# Stepwise replacements in a nanobody against a glutaredoxin family protein

The target is a glutaredoxin family protein from Lachnospiraceae.

Target sequence: MKELTWFYMKGCPYCAQAGRALEELKKENPSYENVSIHQIDENAEPETADKYDYYSVPSIFLGDEKLYEAHRGEGYEECKGHVKAALDKAMSE

Starting nanobody (the binder), numbered sequentially along the chain: QLQLQESGPGLVKPSETLSLTCTVSGGSISLSPRLYGWIRQPPGKGLEWIGDIDHSGNTNYNPSLENRVTISVDTSKNQFSLKLSSVTAADTAVYYCARLHRYRDLDDGLFVRGQGTLVTVSS

Co-folded model of the target and the binder:
């Protein structure tokens, strides 16, 4: 089981949406609590964030592989599906 | 910590070119896949995206302004710039340089920006 790297910024509504999805997913399947998630504020650690190939937050990586990057107009259920897929990927590795 | 700072004249005559520079510190434009750009806020109005540029010099401009806007980057100085030609009183606004997300969605969240600089277009 590999660690997820999760980029965010403070005050981002898409980041808040993904955080709510993560909490709901953990409630629905407690095994997701076992996934290690390293959250990085892109503005606090810009040099770290700049090593990763993304343009929008939140973005989720497994190693160098981008699993999710939020887009304009994305709703909660779409976001939750992507967060679930990232958690499932981390658990399978 | 990433920081952005606008510099340039605060008064520009009609028909002339508005020119601003943004200095980036705490991060590197050349090593960043992010978009850097300009937004403005006319008095009493909302934010308007002007355009952005990536570390390779690829630009995207607001279609309503594109025939008057040039954005450039100087990675050796860690700076990027705005030129807006043929200005009128309608171009009076607070101008911000910013690190922008790909979709330029000013309504969807925060972006790192400078303090802003008022540019007045007046005779």
């Amino acid at each position: 089981m590999k660690e997820l790297t999760w980029f965010y910024m403070k005050g981002c509504p898409y980041c808040a949406q993904a955080g709510r999805a993560l909490e709901e997913l953990k409630k629905e399947n407690p095994s997701y609590e076992n996934v290690s998630i390293h959250q990085i504020d892109e503005n606090a650690e810009p040099e770290t964030a700049d090593k990763y190939d993304y343009y929008s937050v939140p973005s989720i990586f497994l190693g160098d592989e981008k699993l999710y990057e939020a887009h304009r107009g994305e709703g909660y259920e779409e976001c939750k599906g992507h967060v679930k897929a990232a958690l499932d990927k981390a658990m399978s590795e | 910590q990433l920081q952005l700072q606008e510099s340039g004249p605060g008064l520009v005559k009609p028909s002339e070119t508005l020119s601003l520079t943004c200095t980036v510190s705490g991060g590197s434009i050349s090593l960043s896949p992010r978009l850097y750009g300009w937004i403005r806020q006319p008095p009493g109005k909302g934010l308007e995206w002007i355009g952005d540029i990536d570390h390779s010099g690829n630009t995207n401009y607001n279609p309503s302004l594109e025939n008057r806007v040039t954005i450039s980057v100087d990675t050796s100085k860690n700076q990027f710039s705005l030129k807006l030609s043929s200005v009128t009183a309608a171009d009076t606004a607070v101008y911000y340089c910013a690190r922008l997300h790909r979709y330029r969605d000013l309504d969807d969240g925060l972006f790192v920006r400078g303090q802003g600089t008022l540019v007045t277009v007046s005779s």

All structures and binding effects here are computed rather than measured, and may be mistaken.

## Step 1. Position 103

The binder receives asparagine in place of Tyr103 in CDR3. The starting design, the first reference, has no reliable pose from which to read contacts. For this replacement, the model expects binding to hold roughly steady, and the reference stays. Asn103 only grazes target Arg72, probably too little to anchor the binder.

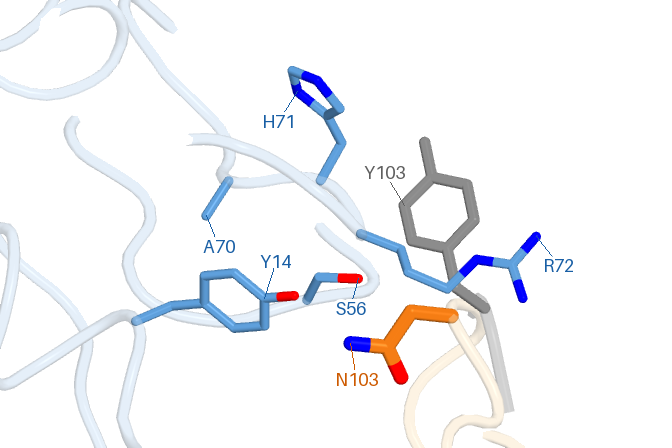
Asparagine (orange) in place of Tyr103 (gray), with target residues including Ala70, His71 and Arg72 in blue. The close-ups each come from a single predicted structure, whose polar contacts are dashed; the discussion ignores those that don't recur across predictions.

## Step 2. Positions 33 and 34

CDR1 receives valine in place of Pro33 and methionine in place of Arg34, neither of which has an assignable partner. Checked in silico, the pair looks like a downgrade and is dropped. The pose remains uncertain, so contacts cannot explain the decline.

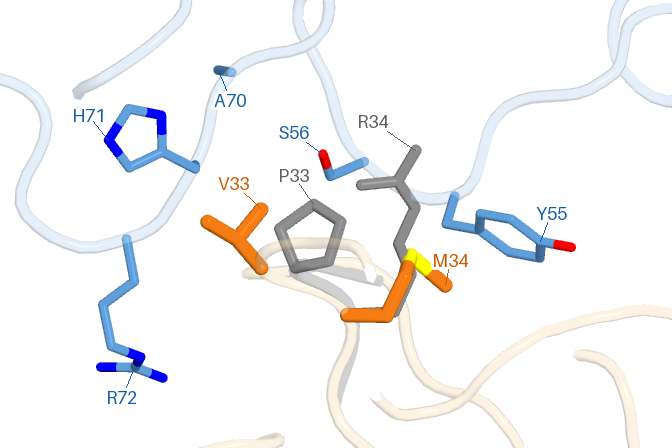
Valine and methionine in place of Pro33 and Arg34, with target Tyr55, Ser56 and Arg72 and the old binder laid onto the new pose.

## Step 3. Positions 33 and 34

Lysines go in place of Pro33 and Arg34, again on the unplaced starting design. The variant is predicted to bind more tightly than the reference, and succeeds it. Lys33 forms a salt bridge with target Asp53 and lies against target Tyr55, while Lys34 pairs with target Glu42 and rests on target Tyr54. Lysine plausibly suits this patch by offering a positive tip to the acids and a hydrocarbon stem to the rings, though neither replacement is tested alone.

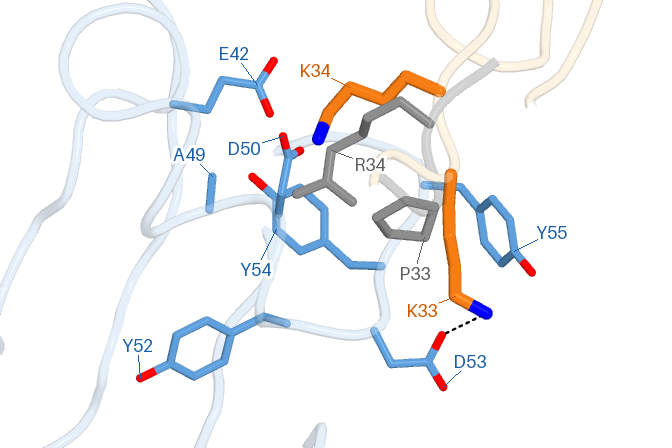
Lysines in place of Pro33 and Arg34, with target Glu42, Asp53, Tyr54 and Tyr55.

## Step 4. Positions 33 and 99

Arginine goes in place of Lys33, the partner of target Asp53 and Tyr55, and glutamate in place of CDR3 Arg99, which forms a salt bridge with target Glu42 and a hydrogen bond with target Asn43. Modelled engagement of the target wanes sharply, and the reference stays. No dependable pose remains. Charge reversal beside target Glu42 is the likelier cause, but Arg33 may contribute.

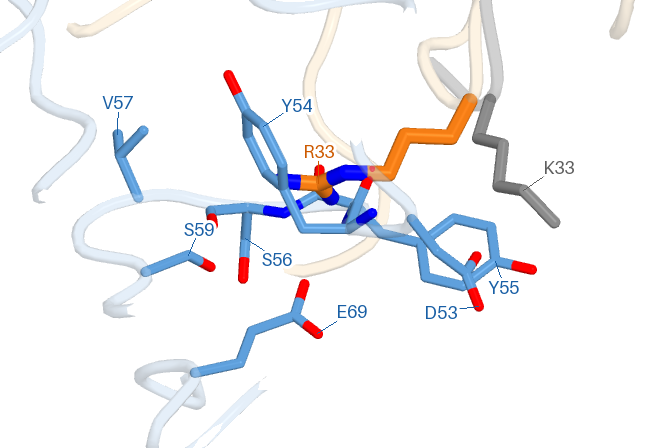
Arginine in place of Lys33, laid onto the earlier pose, with target Asp53, Tyr54 and Tyr55.

## Step 5. Position 104

CDR3 receives phenylalanine in place of Arg104, which has no persistent target contact. The model expects binding to rise, and this variant becomes the reference. Phe104 also lacks a steady partner, so its contacts leave the gain unexplained.

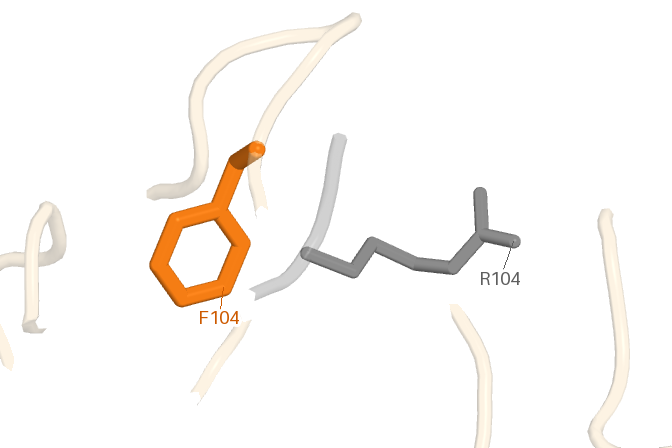
Phenylalanine in place of Arg104, with no target residue close enough to draw.

## Step 6. Position 32

Threonine goes in place of Ser32, a CDR1 residue hydrogen-bonded to target Asp50. In silico this looks like a downgrade, and serine stays. Thr32 keeps the bond, and new packing appears elsewhere, including binder Phe104 against target Tyr14. These contacts do not account for the loss; the branched side chain may fit the loop poorly.

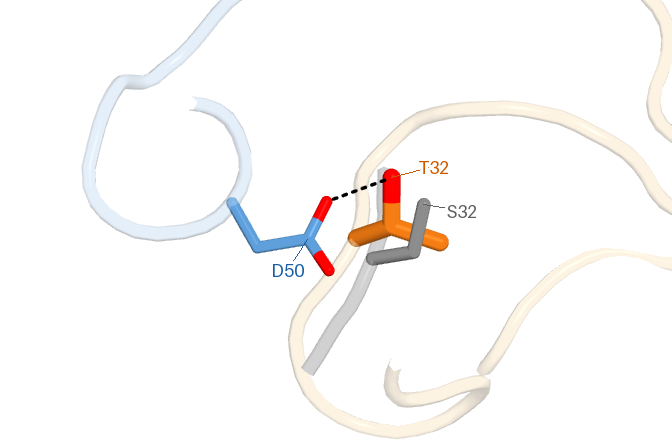
Threonine in place of Ser32, with target Asp50.

## Step 7. Positions 102 and 108

CDR3 receives lysine in place of Arg102, which rests on target Tyr55, and glycine in place of Asp108, which brushes target Pro13, Tyr14 and Arg72. The predicted complex is less tight than that of the reference, which stands. Lys102 still meets target Tyr55, Gly108 skims target Gly11 and Pro13, and binder Lys34 loses a hydrogen bond and packing with target Tyr54. That loss, or the removal of an acid near target Arg72, may be responsible.

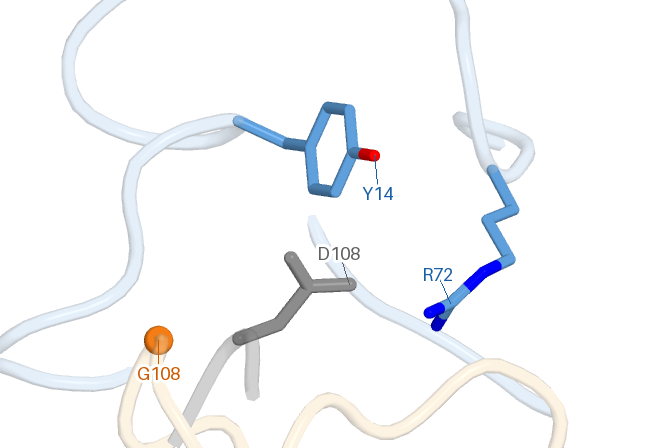
Glycine in place of Asp108, with target Tyr14 and Arg72.

## Step 8. Position 108

Methionine alone goes in place of Asp108, at the fringe of target Pro13, Tyr14 and Arg72. Computed engagement wanes, and aspartate stays. Met108 settles against target Pro13 and Tyr14, and binder His101 against target Val57. The added packing apparently fails to make up for aspartate, whose charge may complement target Arg72.

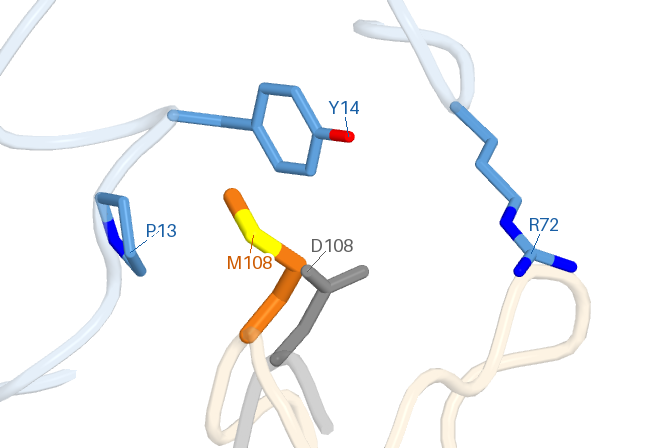
Methionine in place of Asp108, with target Pro13, Tyr14 and Arg72.

## Step 9. Position 99

Histidine goes in place of Arg99, the partner of target Glu42 and Asn43. The model expects binding to fall steeply, so arginine stays. The variant cannot be placed reliably. Histidine is shorter and mostly neutral, suggesting, in line with step 4, that this position needs both reach and positive charge.

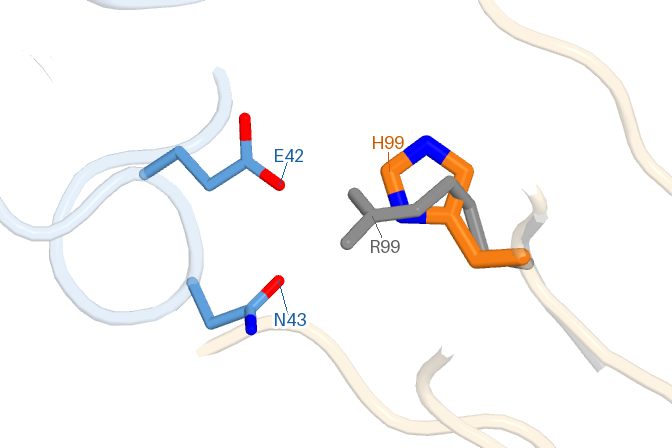
Histidine in place of Arg99, with target Glu42 and Asn43.

## Step 10. Positions 102 and 108

Tyrosine goes in place of Arg102, which lies on target Tyr55, and glycine in place of Asp108, which skirts target Pro13, Tyr14 and Arg72. Checked computationally, the pair looks like a downgrade and is dropped. Tyr102 retains the packing, and Gly108 lightly touches target Gly11 and Pro13. Binder Lys34 again releases target Tyr54, and binder Asp105 loses its salt bridge with target Arg72. Glycine, shared with step 7, may loosen CDR3, although it is never tested alone.

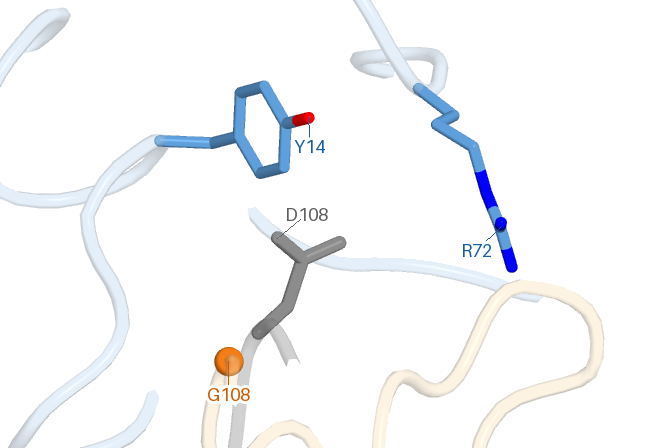
Glycine in place of Asp108, shown with target Tyr14 and Arg72.

## Step 11. Positions 33 and 102

Histidine goes in place of Lys33, which pairs with target Asp53, and tyrosine in place of Arg102; both old residues touch target Tyr55. The variant is predicted to bind less tightly than the reference and is set aside. Both new rings contact target Tyr55, but His33 offers target Asp53 only a hydrogen bond, and binder Lys34 loses its bond to target Tyr54. The missing salt bridge is a plausible contributor.

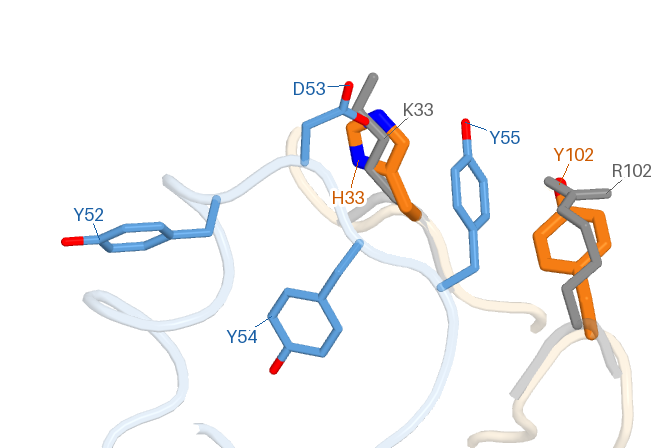
Histidine in place of Lys33 and tyrosine in place of Arg102, with target Asp53, Tyr54 and Tyr55.

## Step 12. Positions 31 and 32

CDR1 receives methionine in place of Leu31, which grazes target Asp50, and asparagine in place of Ser32, which hydrogen-bonds to it. Predicted engagement wanes markedly, and the reference stays. Both new residues press against target Asp50 and the hydrogen bond survives, so the contacts offer no clear explanation.

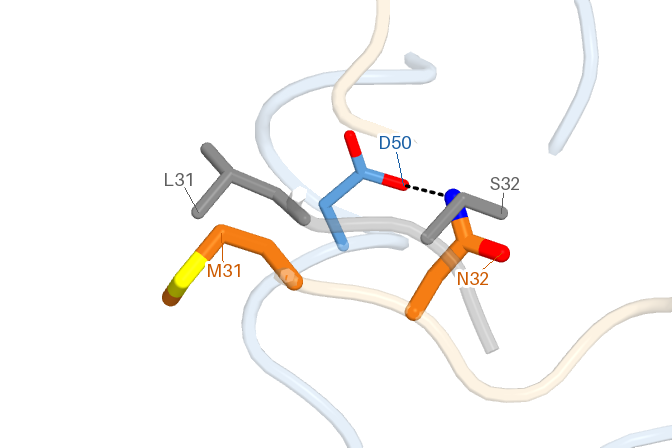
Methionine in place of Leu31 and asparagine in place of Ser32, with target Asp50.

## Step 13. Positions 31 and 34

Lysine goes in place of Leu31, beside target Asp50, and isoleucine in place of Lys34, which engages target Glu42 and Tyr54. For this pair, the model expects binding to fall greatly, and neither is kept. No credible pose emerges. Isoleucine cannot form the salt bridge with target Glu42, a likely cause, although Lys31 may share the responsibility.

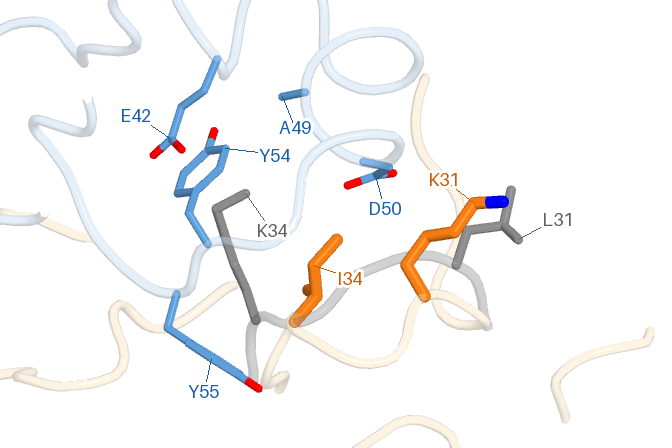
Lysine in place of Leu31 and isoleucine in place of Lys34, laid onto the earlier pose, with target Glu42, Asp50 and Tyr54.

## Step 14. Positions 32 and 102

Glycine goes in place of Ser32, bonded to target Asp50, and asparagine in place of Arg102, which leans on target Tyr55. In silico this looks like a major downgrade, and the reference stands. Gly32 hardly reaches target Asp50, and Asn102 hydrogen-bonds to target Ser56. Binder Lys34 trades target Glu42 and Tyr54 for the backbone of target Ala49 and Tyr52, and binder Arg99 loses target Asn43. The interface seems to shift at the expense of its anchoring contacts.

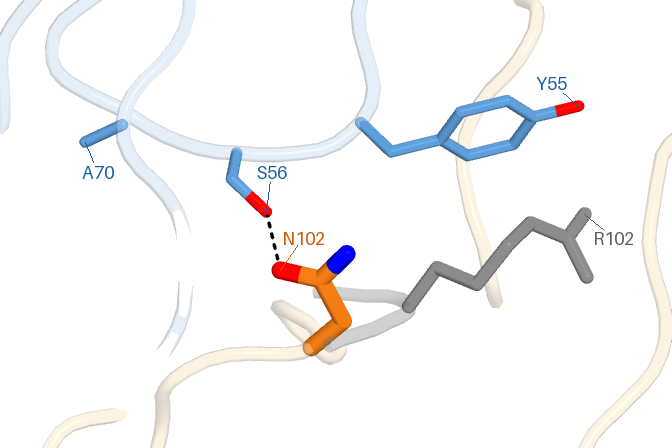
Asparagine in place of Arg102, with target Tyr55, Ser56 and Ala70.

## Step 15. Positions 101 and 103

CDR3 receives aspartate in place of His101, which hydrogen-bonds to target Glu42 and rests on target Ser56, and asparagine in place of Tyr103, which brushes target Ser56 and Arg72. The variant is predicted to bind more tightly and becomes the reference.

Asp101 hydrogen-bonds to target Ser56 and the backbone of target Val57. Asn103 bonds to the backbone of target Ala70 and Arg72 and nestles against target His71 and Arg72. The backbone of binder Phe104 also bonds to target Arg72, and binder Lys34 exchanges target Tyr54 for the backbone of target Tyr55. This network apparently outweighs the repulsion between Asp101 and nearby target Glu42. Asn103 made little difference in step 1, but on another background, so neither replacement can take sole credit.

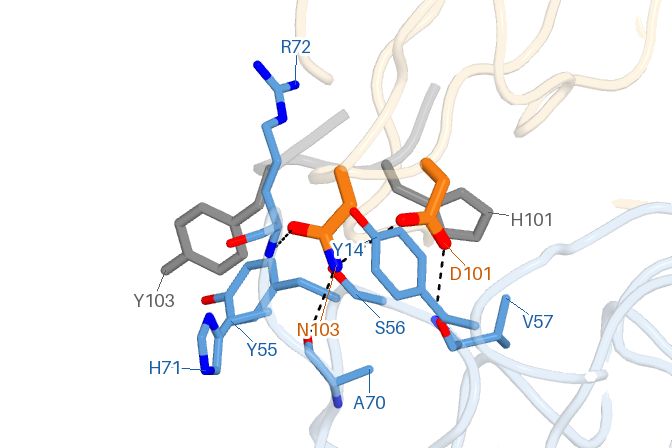
Aspartate in place of His101 and asparagine in place of Tyr103, with target Ser56, Val57, Ala70, His71 and Arg72.

## Step 16. Positions 101 and 102

Histidine returns in place of Asp101, which bonds to target Ser56 and Val57, with tyrosine in place of Arg102, which lies on target Tyr55. Modelled engagement wanes strongly, and the reference stays. His101 regains its bond to target Glu42 and Tyr102 keeps the packing, but binder Asn103 loses target Ala70 and His71, and binder Lys34 loses the backbone of target Tyr55. Asp101 may therefore organize the neighboring bonds, although Tyr102 could also disturb them.

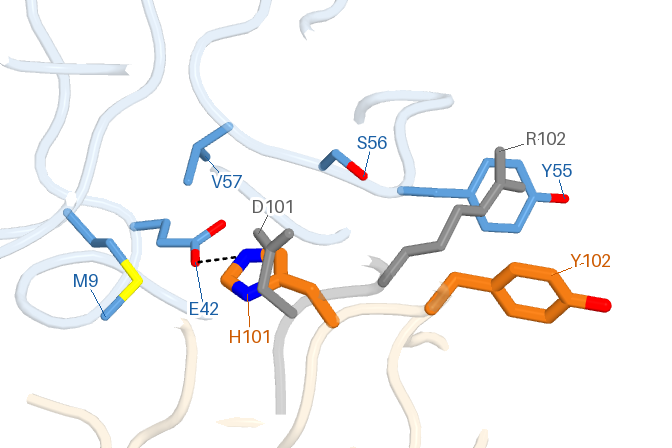
Histidine in place of Asp101 and tyrosine in place of Arg102, with target Glu42, Tyr55, Ser56 and Val57.

## Final design and target preferences

The best design is that of step 15, carrying Lys33, Lys34, Asp101, Asn103 and Phe104. It is predicted to bind far better than the start, with moderate confidence in the modelled interface.

Final sequence: QLQLQESGPGLVKPSETLSLTCTVSGGSISLSKKLYGWIRQPPGKGLEWIGDIDHSGNTNYNPSLENRVTISVDTSKNQFSLKLSSVTAADTAVYYCARLDRNFDLDDGLFVRGQGTLVTVSS

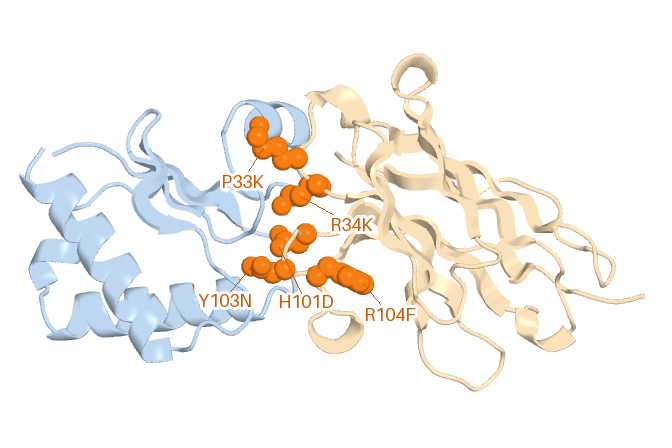
The final complex, with the target in pale blue, the binder in pale orange and side chains that differ from the start as orange spheres.

The predictions favor long, positive side chains facing the target's acids: binder Lys33 at Asp53, and binder Lys34 and Arg99 at Glu42. In CDR3 they favor the short polar pair Asp101 and Asn103, which bond to the target backbone, along with Phe104, whose benefit is unexplained. Binder Arg102 stays against target Tyr55, though its alternatives are tested only in pairs. At the edges, binder Gln1 and Leu2 meet target Asn43, Leu31 meets target Asp50, Asp108 meets target Pro13, and Leu110 covers target Cys12 and Tyr14.

The predictions disfavor variants that remove positive charge from binder positions 33, 34 or 99, or that replace Ser32 or Asp108. They also give no support to adding packing for its own sake: against this target, they favor matched charges and well-placed hydrogen bonds.